Designing a nanobody against a viral fibroblast growth factor homolog

The target was the fibroblast growth factor homolog of Orgyia pseudotsugata multicapsid polyhedrosis virus.

Target sequence: HAPLQHITGTQRLVQVLIHNRYLAVRSDGTVGGTTYASSLDTVLQRIAIAHGRILLRNAVSCMYVCLDRCGAMYASAALSSDCILNEVMLENNYDVMFKIYNGKKTYVALDNTGNPRRVQLPRQRPLRMMNVYTFIMRIPLNYISVSQCAKPNKVIRHRKLPLVVQTTLNTISIYIITHVTMLFDHVD

Starting nanobody, numbered sequentially along the chain: QLQLVESGGGLVQAGGSMRLSCAASRNVELLIVGWHRQAPGKQRELVAKIDFDDTSYADSVKGRFTISRDNTKNTVYLQMNSLKVEDTAVYYCAALDIEDFRYYWGQGTQVTVSS

Everything said here about structures and binding comes from computational prediction rather than measurement.

The first step put tryptophan in place of the binder's Leu30, in CDR1, and valine in place of Asp54, in CDR2. Leu30 had rested against target Ser80, and Asp54 had formed a salt bridge with target Arg53. Set against the starting design, which served as the baseline, the pair was predicted to perform about equally and was not kept. In a different pose, Trp30 lay along target Pro152 through Val155 and hydrogen-bonded to the backbone of Lys154, while Val54 met target Ser80. The large ring may have made up for the lost salt bridge.

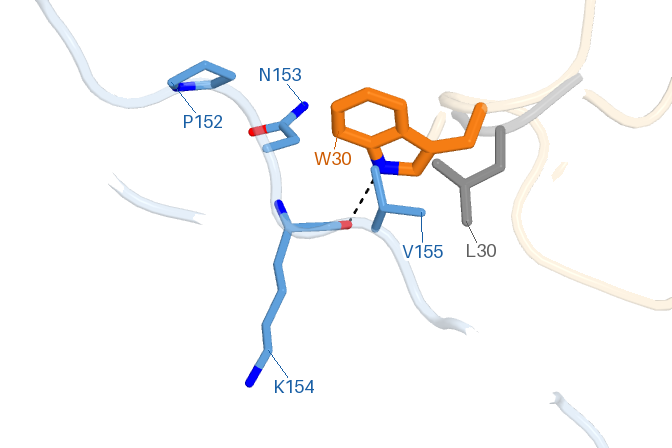
Tryptophan (orange) in place of Leu30 (gray), beside target Pro152, Asn153, Lys154 and Val155 (blue), with the old binder overlaid on the new pose. These views use one predicted model apiece and draw its polar contacts as dashes; only those that persist from model to model count as bonds in the text.

The next step put methionine in place of Ile32, in CDR1, and asparagine in place of Phe101, in CDR3. Ile32 had grazed target Ile49 and Ala50, and Phe101 had leaned on target Gly9 and Ile49. With these mutations, the binder was expected to bind worse, so the baseline stood. No reliable pose emerged, and neither mutation could be singled out.

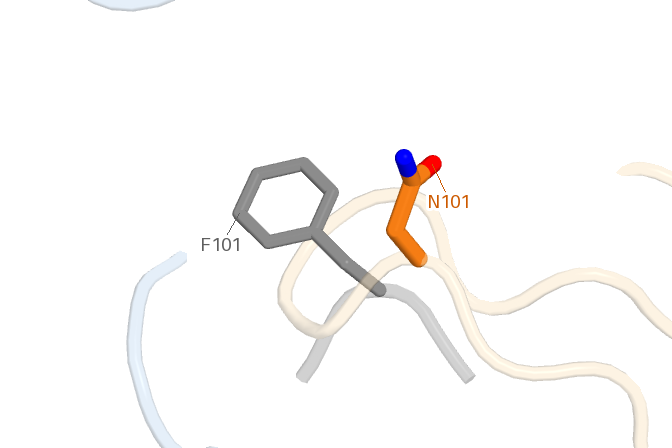
Asparagine in place of Phe101, with the poses overlaid and no target residue near enough to draw.

Within CDR3, leucine was then tried in place of Glu99, and serine in place of Phe101. Glu99 had only brushed target Leu79 and Lys151, while Phe101 had touched target Gly9 and Ile49. Predicted binding afterward was about the same, and the baseline was retained. The pose shifted, bringing Leu99 against target Leu79 and Pro152, and Ser101 against target Ile172 and Ile176. CDR1 gained contacts while binder Phe52 and Asp54 let go of target Arg53, so gains and losses may have cancelled.

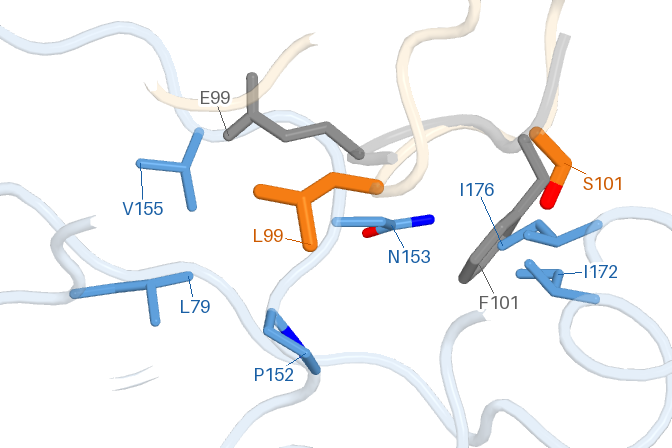
Serine in place of Phe101 and leucine in place of Glu99, poses overlaid, near target Leu79, Pro152, Ile172 and Ile176.

Threonine next went in place of Tyr103, a CDR3 residue with no lasting target contact. The binder was modified through this mutation alone, and its predicted affinity fell, leaving the baseline unchanged. The variant could not be placed with confidence, and the contacts did not explain the loss.

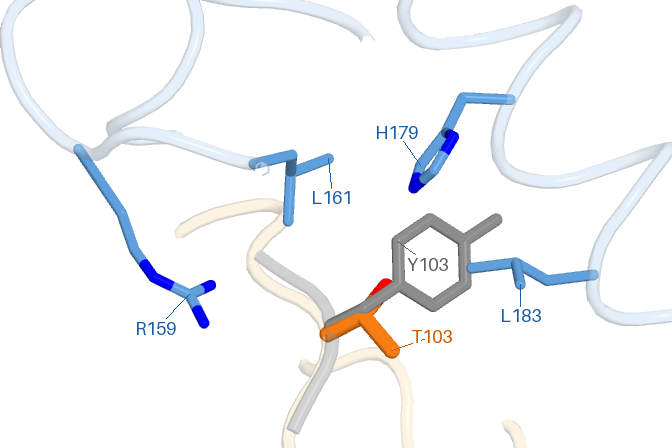
Threonine in place of Tyr103, poses overlaid, near target Arg159, Leu161, His179 and Leu183.

The following step combined threonine in place of Tyr103 with phenylalanine in place of Leu96, a CDR3 residue that had lightly touched target Thr8. This pair outperformed the baseline in the prediction and replaced it. In a shifted pose, Phe96 settled against the target's helical residues Ile176, His179, Val180 and Phe184. Thr103 hydrogen-bonded to target His179 and met Leu183 and Phe184, while binder Ile32 and Leu46 also gained contacts. Since threonine alone had done worse, phenylalanine probably made the difference, by itself or with the threonine, as its broad ring suited this largely hydrophobic surface.

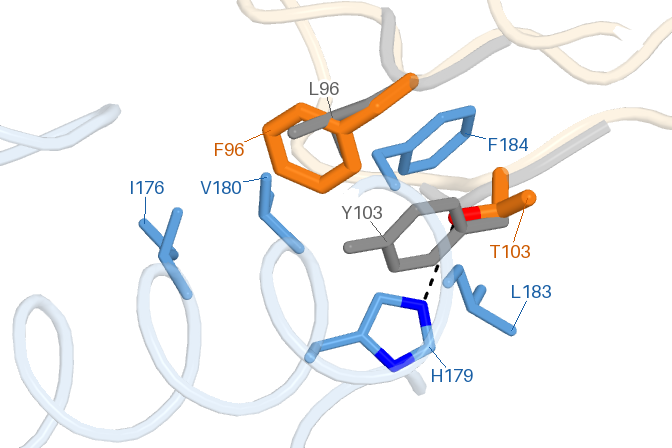
Threonine in place of Tyr103 and phenylalanine in place of Leu96, poses overlaid, with target Ile176, His179, Val180, Leu183 and Phe184.

In CDR2, glutamate then went in place of Asp51, which had formed a salt bridge with target Arg53. With this mutation made, the binder was expected to bind slightly better, and it became the baseline. Glu51 lay against target Ala50 instead of making the bridge. Binder Leu46 traded target His186 for Val187, and binder Glu29 lost a hydrogen bond to target Ser81. The longer side chain may have fitted a little better, but the contacts gave no clear reason.

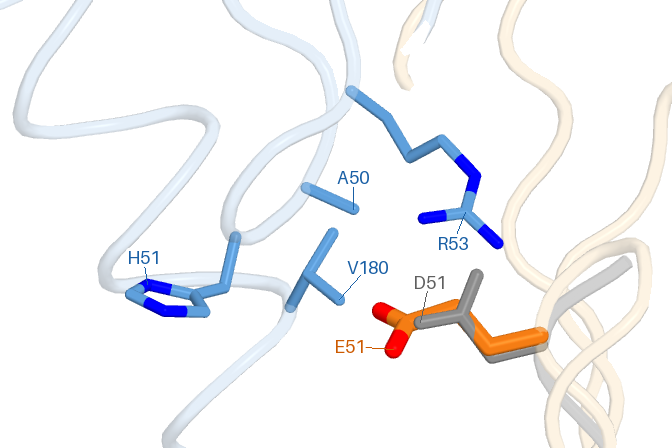
Glutamate in place of Asp51, near target Ala50, His51, Arg53 and Val180.

The next step put aspartate in place of Glu51 and, in CDR3, asparagine in place of Asp100. Glu51 had touched target Ala50, whereas Asp100 had no consistent partner. Computed binding after these mutations was weaker, and both were dropped. Asp51 recovered its salt bridge with target Arg53, and Asn100 skimmed target Pro152, Lys154 and Val155, but Phe96 lost target Ile176. The restored bridge apparently did not outweigh the other changes, though the two mutations' shares were uncertain.

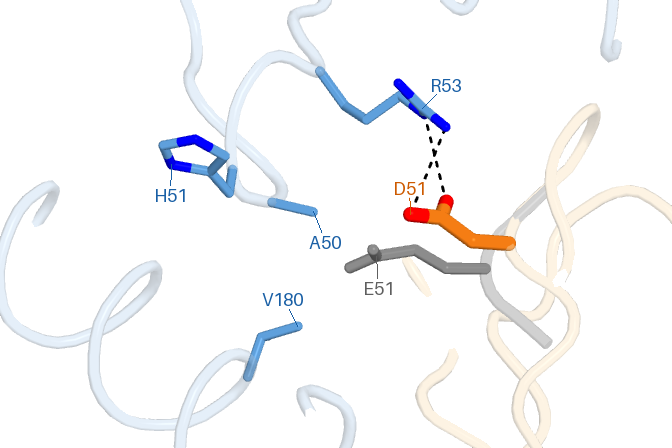
Aspartate in place of Glu51, near target Ala50, His51, Arg53 and Val180.

Isoleucine was then introduced in place of Val33, in CDR1, with glutamate in place of Thr103. Val33 had grazed target Phe184, and Thr103 had hydrogen-bonded to target His179 and touched Leu183. Modified in this way, the binder rose in predicted affinity and became the baseline. Ile33 still only grazed Phe184, and Glu103 kept the Leu183 contact without the hydrogen bond. Binder Phe52 gained target Ala50, Phe101 gained target Ala150, and Phe96 exchanged target Phe184 for Tyr175. The benefit may have come from this resettling of aromatic rings, but neither mutation was tested alone.

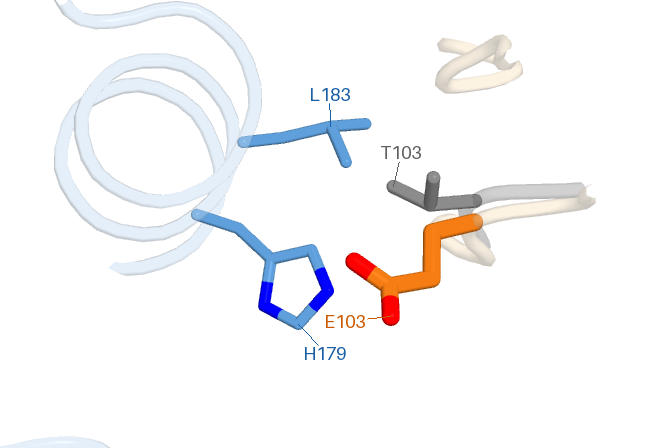
Glutamate in place of Thr103, beside target His179 and Leu183.

Next came leucine in place of Phe96, whose ring had covered target Tyr175, Ile176, His179 and Val180. This variant was predicted to underperform the baseline by a wide margin and was discarded. The pose shifted, Leu96 met target Ile7, and binder Ile32 and His36 left the helix for the target's N-terminal stretch. Leucine is also hydrophobic, so this single mutation suggested that the helix needed the size or flat face of the ring.

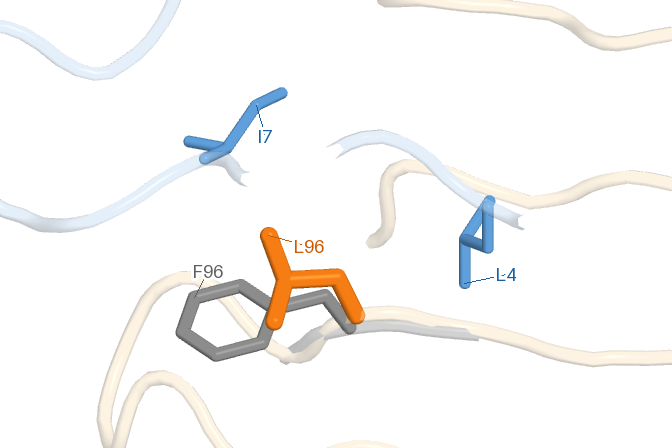
Leucine in place of Phe96, poses overlaid, near target Leu4 and Ile7.

Leucine was also tried in place of Glu51, which had rested on target Ala50. If this mutation was made, the prediction said, the binder would bind far worse, so glutamate stayed. No dependable pose was found. Both acidic residues had been tolerated here, which suggested that charge or polarity mattered more than nonpolar contact with alanine.

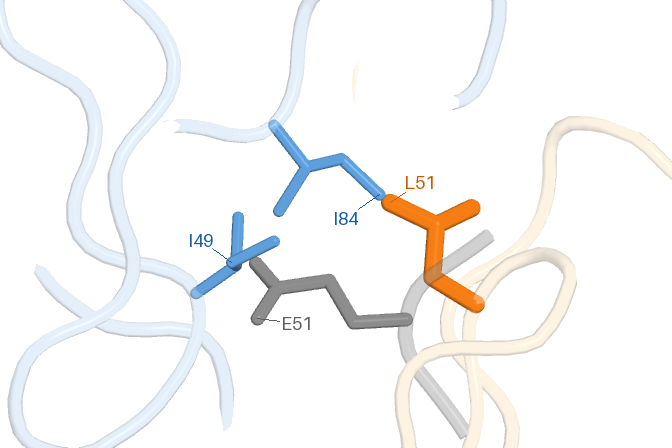
Leucine in place of Glu51, poses overlaid, near target Ile49 and Ile84.

Another CDR2 step put tryptophan in place of the binder's Asp53, a salt-bridge partner of the target's Arg53. Modelled binding afterward was far weaker, and the baseline stood. The pose was uncertain, but losing the charge pair, adding a bulky ring, or both could have been responsible.

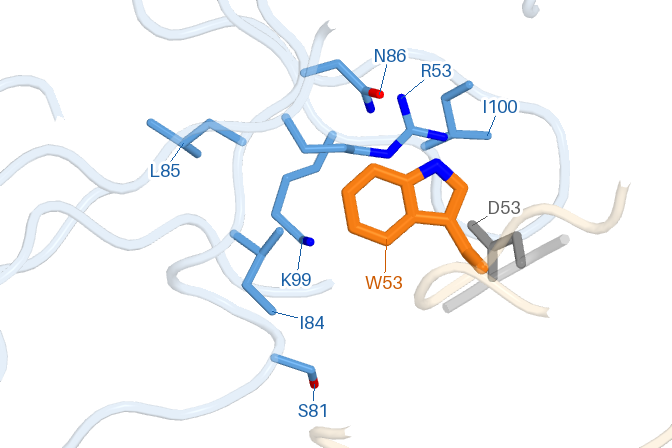
Tryptophan in place of Asp53, with nearby target residues including Arg53, Ser81, Ile84 and Asn86.

Asparagine then went in place of Ala58, in CDR2, and tryptophan in place of Ile98, in CDR3. Ala58 had made marginal contact with target His186, and Ile98 had nestled against target Ile49 and Leu79. With the binder so modified, its computed affinity fell sharply, and the pair was rejected. There was no trustworthy pose to inspect. Tryptophan may have been too large for the isoleucine's niche, although an effect of Asn58 could not be excluded.

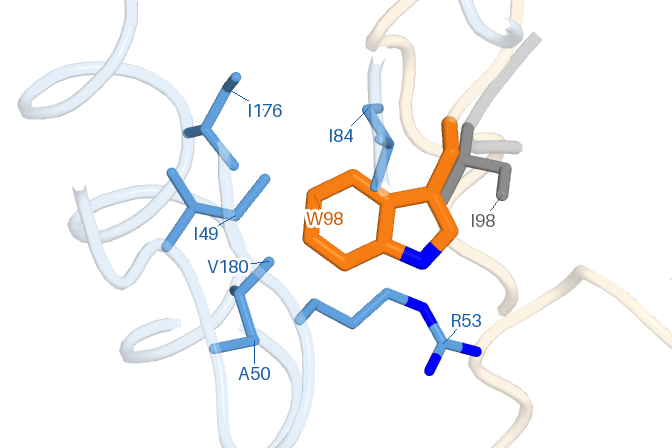
Tryptophan in place of Ile98, poses overlaid, near target Ile49, Ala50, Arg53, Ile84, Ile176 and Val180.

The next step paired leucine in place of Phe96 with tyrosine in place of Glu103. Phe96 had contacted target Tyr175, Ile176, His179 and Val180, and Glu103 had touched target Leu183. Against the baseline, the pair was predicted to do far worse and was not adopted. No pose could be assigned confidently. Losing the ring at position 96 was probably sufficient, as it had been alone, and tyrosine did not rescue it.

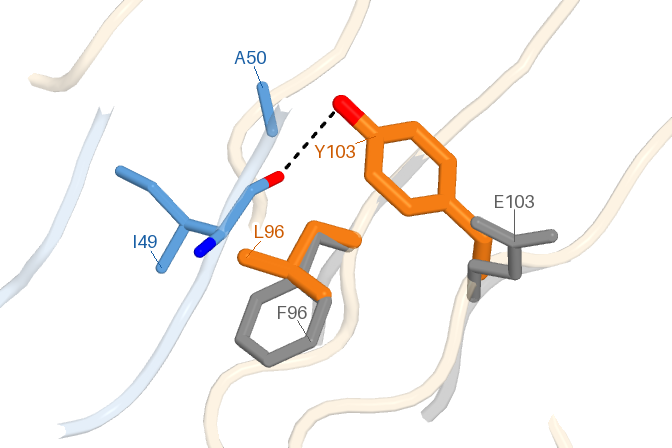
Leucine in place of Phe96 and tyrosine in place of Glu103, poses overlaid, near target Ile49 and Ala50.

Leucine was then put in place of the binder's Lys49, in CDR2, and isoleucine in place of Ala95, in CDR3. Lys49 had lain against target Phe184, and Ala95 had brushed target Leu183 and Phe184. With these mutations, the binder was expected to bind about equally well, so the baseline remained. It adopted a different pose, in which Leu49 just reached target Arg53 and Ile95 had no stable partner. The added hydrophobic bulk seemed to find little to engage.

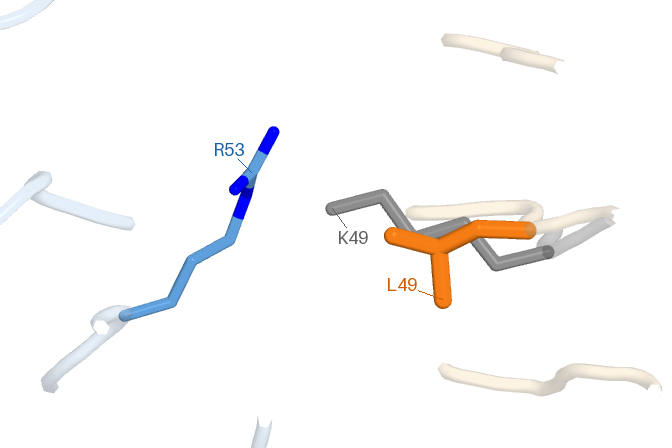
Leucine in place of Lys49, poses overlaid, near target Arg53.

The best design overall carried isoleucine in place of Val33, glutamate in place of Asp51, phenylalanine in place of Leu96 and glutamate in place of Tyr103. It was predicted to bind far better than the start, with moderate confidence in its modelled interface.

Final nanobody: QLQLVESGGGLVQAGGSMRLSCAASRNVELLIIGWHRQAPGKQRELVAKIEFDDTSYADSVKGRFTISRDNTKNTVYLQMNSLKVEDTAVYYCAAFDIEDFREYWGQGTQVTVSS

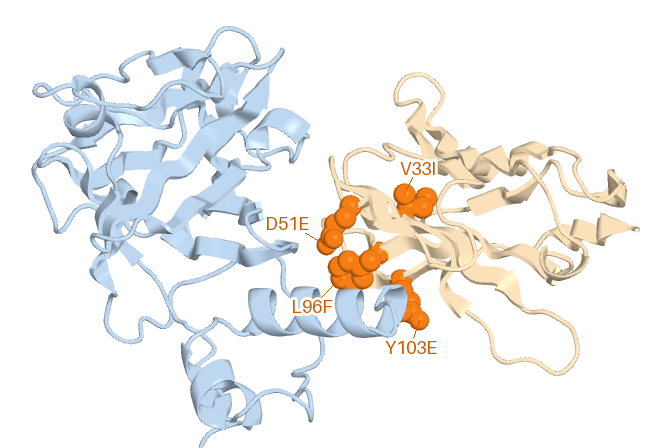
The final complex, with the target pale blue, the binder pale orange and the side chains that differ from the start as orange spheres.

Taken together, the predictions favored a binder that covered the target's helical surface from Ile172 to Phe184. The clearest preference was for an aromatic ring at binder position 96. Binder Ile32, Phe101 and Glu103 and the framework residues His36, Leu46 and Trp105 shared that surface, though their individual contributions were not isolated. Binder Phe52 and Ile98 supplied hydrophobic side chains to a second patch around target Ile49, Leu79 and Ile84.

The predictions also favored an acidic CDR2, with Glu51 beside target Ala50 and both Asp53 and Asp54 paired with target Arg53. They disfavored leucine at binder position 96 or 51, tryptophan at 53 and, less certainly, tryptophan at 98.